# Substitutions in a minibinder for the bacterial ribonuclease P protein

The starting design was a 93-residue minibinder that lay against its target, the protein component of bacterial ribonuclease P, mainly through its first helix and a C-terminal strand. All structures and binding changes described here were computed, not observed.

Target sequence: METDGLERFPKEERISKWKEIERVLREGESLRGSFFTLFIRRAERRRFGILTKKIKGGVKRNKLRRRLREIYRKEKKWMEDGIEIVVVVGKEALEKTYWELREEFLGLLKKGGYWKGPS

Starting binder sequence: DDDDEAEILIMIFLRNLLDKLAKKGKKKIKISARELIKAFDEELAKRPGMPEDVKEEVREEFRKMIGGPDYYDYDELEQLIDNLAADFDYDDD

Structure prediction before any mutation:
């Protein structure tokens, strides 16, 4: 398959330090959805981070993070270059399918003008 | 998830406020709830892309959190931040 092995979500694209997450939250445009909110700032490189809210259990949090990372990895080629995204996501997303999460994610990107892919 | 956005924005505002107070050596200051609400309103005004109805929801959430004529000292504001931060988890890898 094309481009997914070791380059799917490299460590350089991860926003994992609180100070860096906080910068995106402070400086970014917020795009409110039904079960998560995106905070997006223009930057020199593409990065993606996830902030979970009130989800007890590391297994549940990691499962949700894995799904959101998979959506980002597969769709990032269709996004604007040079944006940093933090997804703020609550327990409501645990019951959603991959497709439902993807539709909301892409819809918010389109609403904000960060989507370059097909309509 | 309406309260998620409000809680994030409130937490960021309070952290920036406390950082400024600490840098100025003003950890002994007390700030009224009214002064906090006014300062938060000014911060929201700096977000022209946010719809006004969303800003009003965020302001109301803040008022619920700190409402009344009470004063807040540095430690009480830090406790509010800690309470808000406890709701969120991030992957530190």
């Amino acid at each position: 398959m094309e481009t997914d092995g070791l380059e799917r979500f490299p460590k350089e694209e991860r926003i994992s330090k609180w100070k860096e997450i906080e910068r995106v939250l402070r400086e970014g445009e917020s795009l409110r959805g039904s079960f998560f909110t995106l905070f997006i700032r223009r930057a020199e490189r593409r990065r993606f981070g996830i902030l979970t809210k009130k989800i007890k259990g590391g297994v549940k949090r990691n499962k949700l993070r894995r799904r959101l990372r998979e959506i980002y990895r597969k769709e990032k080629k269709w996004m604007e270059d040079g944006i940093e995204i933090v997804v703020v996501v609550g327990k409501e997303a645990l019951e959603k399918t991959y497709w439902e999460l993807r539709e909301e994610f892409l819809g918010l990107l389109k609403k904000g003008g960060y989507w370059k892919g097909p309509s | 998830d309406d309260d998620d956005e409000a809680e994030i924005l409130i937490m960021i505002f309070l952290r920036n406020l406390l950082d400024k107070l600490a840098k100025k050596g003003k950890k002994k200051i007390k700030i009224s709830a009214r002064e906090l609400i006014k300062a938060f309103d000014e911060e929201l005004a700096k977000r022209p892309g946010m719809p006004e109805d969303v800003k009003e929801e965020v302001r109301e959430e803040f008022r619920k959190m700190i409402g009344g004529p009470d004063y807040y000292d540095y430690d009480e504001l830090e406790q509010l931040i800690d309470n808000l931060a406890a709701d969120f988890d991030y992957d530190d890898d």

In helix 1, binder I8, M11 and I12 covered a patch formed by target W18, L25, F39 and V88. The binder's strand paired with the target backbone at T52, flanked by binder F88 and Y90, while acidic residues near both termini met target arginines and lysines. Each trial was compared with the best design up to that point, termed the reference.

## Trial 1: E7K+D87L

E7K+D87L was a predicted upgrade to binding and became the reference. Binder E7 (helix 1) and D87 (helix 4) had formed salt bridges with target K53 and K54, respectively. Both bridges disappeared, although L87 kept the backbone hydrogen bond to K54. New hydrogen bonds joined binder N16 to target R26 and binder A86 to target K54, and may have compensated.

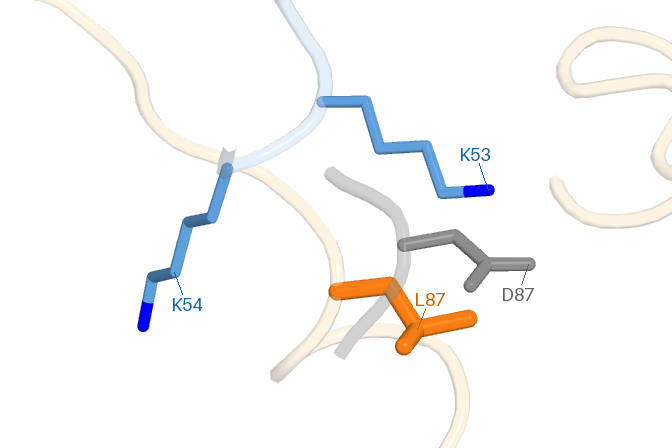
D87L beside target K53 and K54, with the old side chain in gray, the new one in orange and target residues in blue. Throughout, dashed lines are the polar contacts of just the one model drawn; the text goes by what most predictions agree on, which may be fewer bonds.

## Trial 2: F88W+D89E

Variant F88W+D89E gave roughly unchanged predicted affinity and was not retained. On the binder strand, W88 kept the phenylalanine's contacts with target L51, T52 and K53 and also reached V88. Binder E89, like the aspartate, paired with the target T52 backbone and formed a salt bridge with R61. These conservative changes apparently preserved the strand's chemistry.

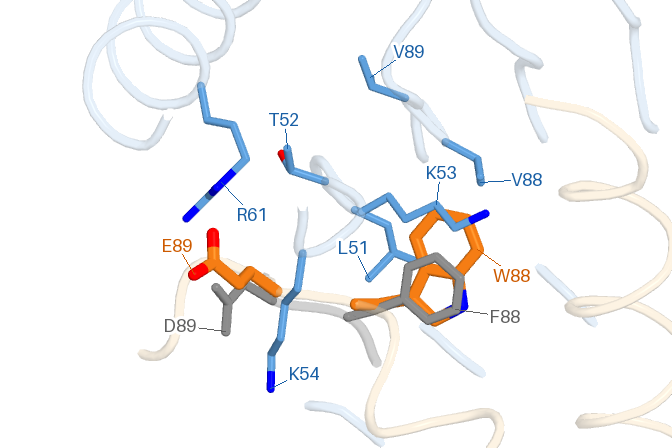
F88W and D89E with target L51 to K54, R61 and V88.

## Trial 3: L87Y+F88L+D92Q

Upon L87Y+F88L+D92Q, the complex was predicted to form far less readily, and the reference stood. Binder L87 had bonded to the target K54 backbone, F88 had rested against L51 to K53, and loop residue D92 had only grazed S16. The variant could not be placed reliably; losing the aromatic ring at 88 is one possible cause.

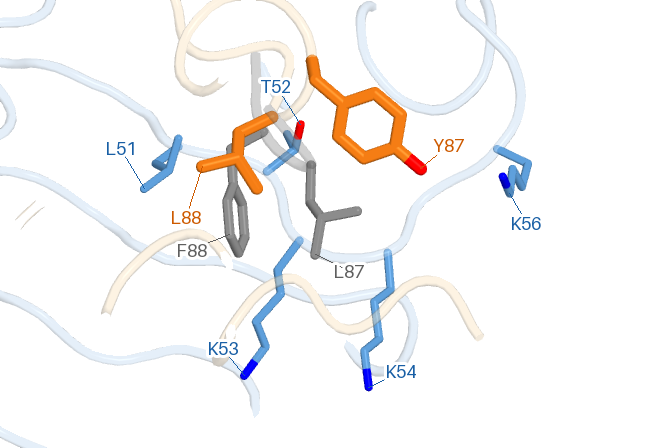
L87Y and F88L near target L51 to K54 and K56.

## Trial 4: I8A+D19R+F88W

With I8A+D19R+F88W, predicted affinity fell, and the variant was dropped. Its binding position was uncertain. In helix 1, binder I8 had contacted target L25, L51 and V88, while D19 had paired with R26. As W88 had been tolerated in trial 2, a cavity left by alanine or repulsion between arginines seems the likelier explanation.

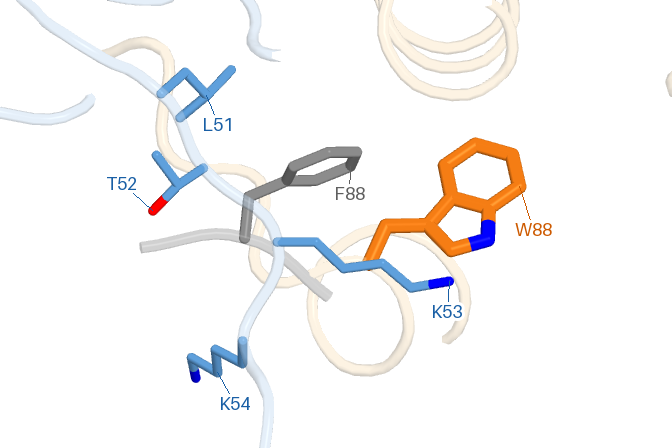
F88W near target L51 to K54, with the variant laid onto the earlier design's pose.

## Trial 5: I12Y+N16E+Y90M

I12Y+N16E+Y90M amounted to a large downgrade in predicted binding and was discarded. In helix 1, binder I12 had lain against target L25 and R26, and N16 had hydrogen-bonded to R26; strand residue Y90 had covered target S16, K17, W18 and I21. Tyrosine may be too bulky at 12, but no dependable complex emerged to test this.

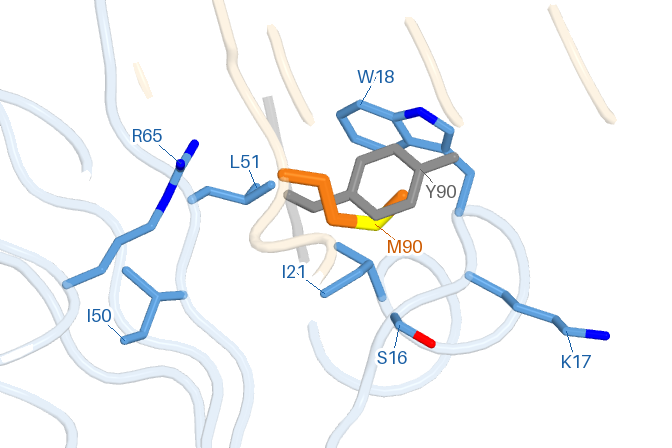
Y90M among target S16, K17, W18, I21 and L51.

## Trial 6: A85Y+D89E+Y90I

Variant A85Y+D89E+Y90I showed a large gain in predicted affinity and became the reference. In helix 4, binder A85 had touched target W18; tyrosine also reached E22 and hydrogen-bonded to it. The longer binder E89 formed salt bridges with target R65 as well as R61, and I90 kept its predecessor's partners. Binder D91 extended the backbone pairing to target I50. Better coverage of both the target's helix and its strand plausibly contributed, though no substitution was isolated.

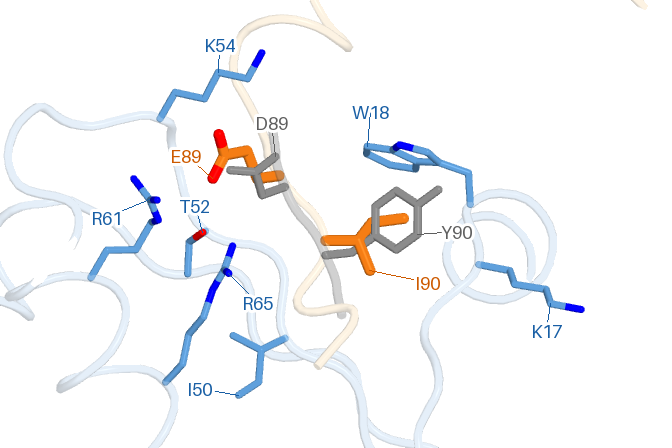
D89E and Y90I with target W18, I50, T52, K54, R61 and R65.

## Trial 7: E57D+L87N

Upon E57D+L87N, the modelled complex formed less readily, so neither substitution was kept. In helix 3, the shorter binder D57 lost the glutamate's salt bridge to target R32, which binder D2 took up. N87 retained the backbone bond to target K54. Binder L9 lost contact with target F39, perhaps reflecting a less snug helix 1.

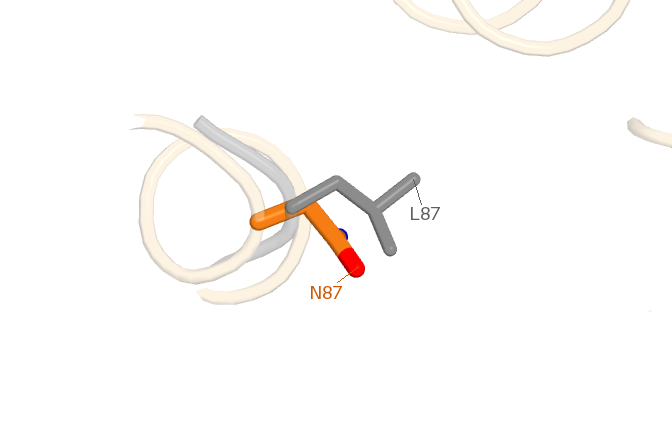
L87N, with no target residue close enough to be drawn.

## Trial 8: D1Q+L17V

With D1Q+L17V, predicted affinity rose, and this variant became the reference. Neither binder D1, at the N-terminus, nor L17, in helix 1, had held a steady target contact. Q1 merely brushed target S34 and E92, V17 still made no lasting contact, and binder D4 regained its packing against target K53. These small changes do not clearly explain the gain.

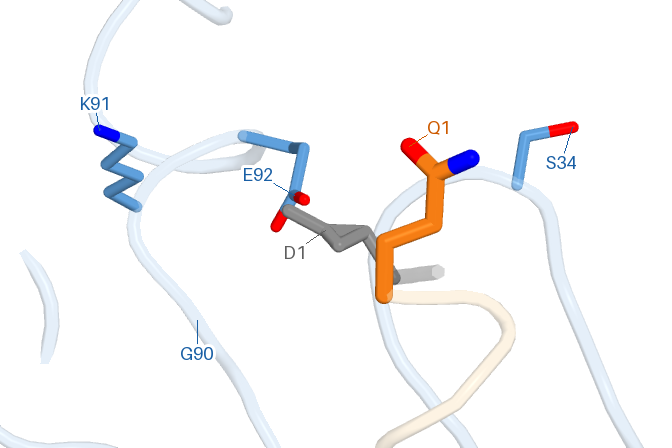
D1Q near target S34, G90, K91 and E92.

## Trial 9: Q1G+I8Y+F88L

Q1G+I8Y+F88L was computed to be a major downgrade to binding and was set aside. No trustworthy arrangement was obtained. Binder Q1 had been peripheral, whereas I8 had nestled among target L25, F39 and V88, and F88 had lain against L51 and K53. Together with trials 3 and 4, this suggested that position 8 needs a medium-sized side chain, that position 88 needs an aromatic one, or both.

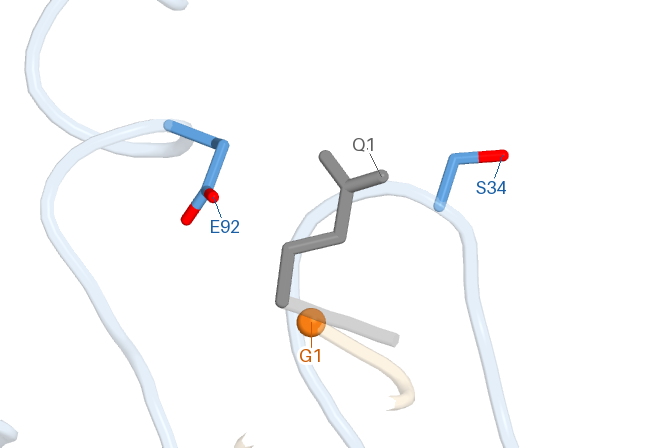
Q1G near target S34 and E92, with the variant laid onto the earlier design's pose.

## Trial 10: Y85E+E89M

Variant Y85E+E89M suffered a large loss of predicted affinity and was not carried forward. Binder E85 scarcely reached target W18 and lost the tyrosine's contacts with E22, whose charge it shared. Binder M89 preserved the pairing with target T52 but could not form the salt bridges to R61 and R65. The loss probably reflected these side-chain interactions, which backbone pairing did not replace.

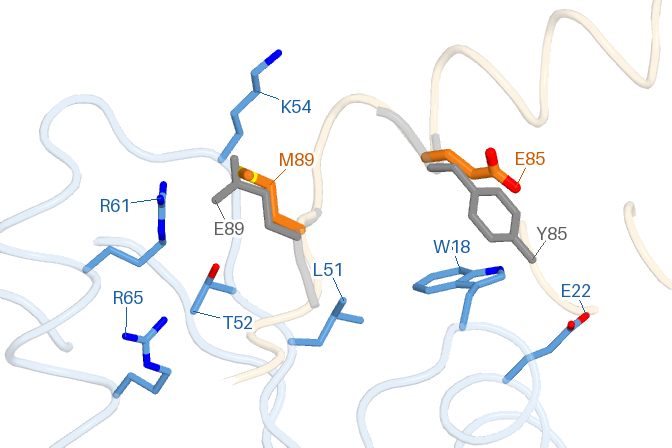
Y85E and E89M with target W18, E22, T52, R61 and R65.

## Trial 11: E5A+R47K+Y85R

Upon E5A+R47K+Y85R, complex formation was predicted to be less favorable, leaving the reference in place. In helix 1, binder A5 gave up the glutamate's hydrogen bond to target S30 and salt bridge to R32. Loop residue K47, like the arginine, bonded to the target backbone at L25, R26 and G28. Binder R85 touched target W18 but no longer E22. The polar contacts lost at 5 and 85 offered the simplest explanation.

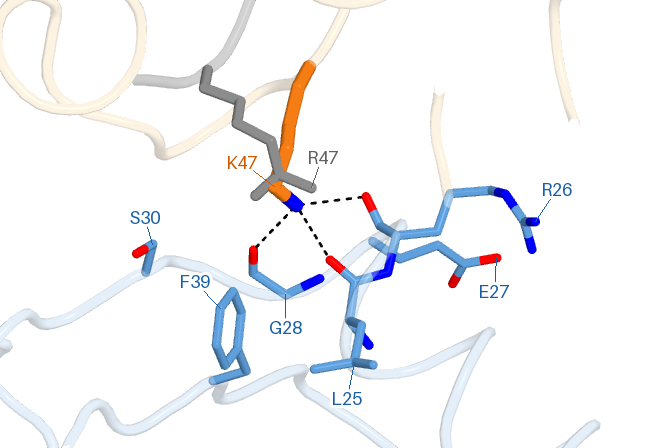
R47K beside target L25 to G28, S30 and F39.

## Trial 12: E57A+L87E

With E57A+L87E, predicted affinity declined, and the variant was rejected. Binder A57 lost the salt bridge to target R32, while E87 gained one to K53 and kept the backbone bond to K54. Binder E89 also lost a hydrogen bond to target R65. A new charge pair at 87 was evidently not enough to improve the design.

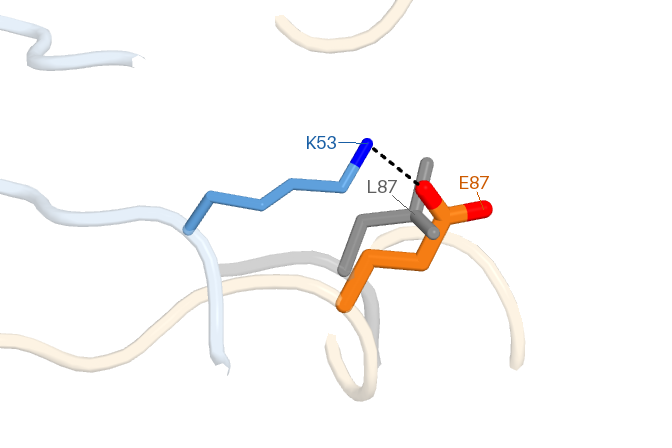
L87E beside target K53.

## Trial 13: E42K+E57I

E42K+E57I was an upgrade in predicted binding and became the reference. Binder position 42, in helix 2, had no steady target contact before or after. I57 traded the salt bridge to target R32 for a slight touch, but binder V54 now leaned on R32 and binder D3 paired with it, while binder D2 paired with target K53. The bridge from 57 was therefore dispensable here, possibly because other residues took over.

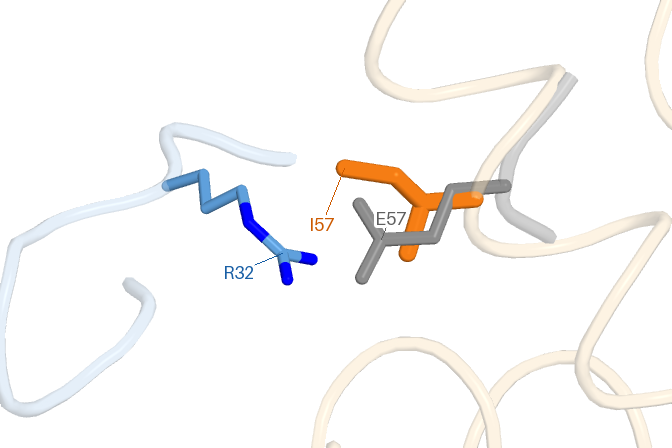
E57I beside target R32.

## Trial 14: D2S+D19R

Variant D2S+D19R showed a steep loss of predicted affinity and was discarded. In the N-terminal loop, binder S2 lacked the aspartate's salt bridge to target K53, and binder D3 lost its own to R32. Binder D19 had no steady partner in this reference, but R19 brought positive charge close to target R26. Lost attraction and added repulsion may both have contributed.

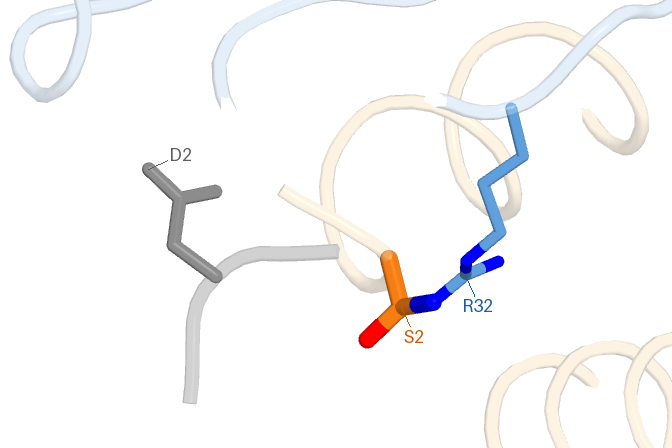
D2S near target R32, with the old binder laid onto the new pose.

## Trial 15: E5A+R47K

Upon E5A+R47K, the complex was expected to form less readily, and the reference was kept. Binder A5 touched target T37 but no longer engaged S30 or R32, and binder I8 lost contact with target F39. Binder K47 maintained the backbone hydrogen bonds and reached F39. The pair thus sufficed for a loss with Y85 intact, and the contacts pointed more toward E5A.

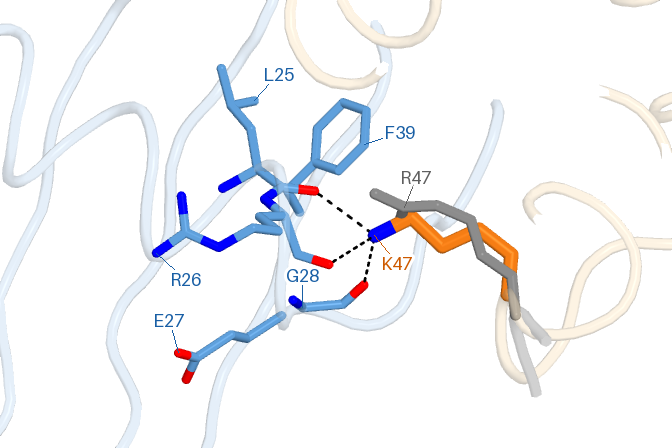
R47K with target L25 to G28 and F39.

## Trial 16: D19R+D93Q

With D19R+D93Q, predicted affinity dropped, and neither substitution was adopted. Binder R19 again approached target R26, while C-terminal Q93 retained the backbone hydrogen bond to target R14. Repulsion at 19 would fit every trial containing D19R, although removing an acid near this basic surface may also have mattered.

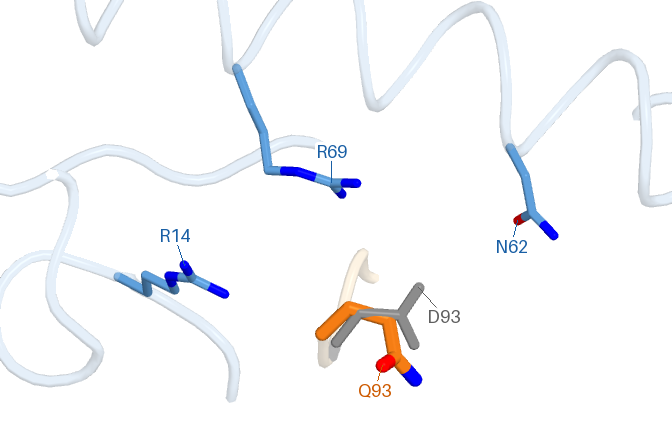
D93Q near target R14, N62 and R69.

## Final design and target preferences

The best design came from trial 13 and carried D1Q+E7K+L17V+E42K+E57I+A85Y+D87L+D89E+Y90I. Its interface was modelled with confidence, and it was predicted to bind far better than the starting design.

Final binder sequence: QDDDEAKILIMIFLRNVLDKLAKKGKKKIKISARELIKAFDKELAKRPGMPEDVKEIVREEFRKMIGGPDYYDYDELEQLIDNLYALFEIDDD

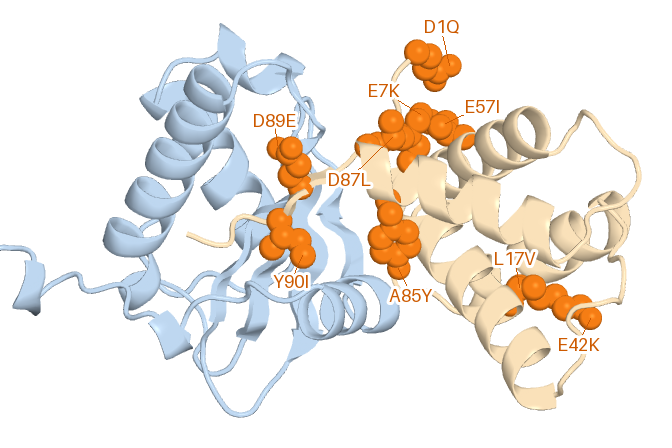
The final complex, with the target in pale blue, the binder in pale orange and side chains that differ from the start as orange spheres.

Because substitutions were always combined, preferences at single positions remain inferences. The predictions favored medium-sized aliphatic residues at binder 8 and 12 against the patch around target L25, tyrosine at 85 spanning target W18 and E22, an aromatic at 88 over target L51, and isoleucine at 90 beside target W18 and I21. The favored designs also held backbone pairing from binder 87, 89 and 91 to target K54, T52 and I50, and a basic side chain at 47 bonding to the target backbone around R26.

Acids were favored at particular sites: binder 2 to 5 facing target R32 and K53, and 89 and 91 facing target R61, R65 and R69. Salt bridges from binder 7, 57 and 87 were not required. The predictions argued against alanine or tyrosine at 8, leucine at 88, charged residues at 85, removing the acids at 2, 5 or 89, and placing arginine at 19 next to target R26.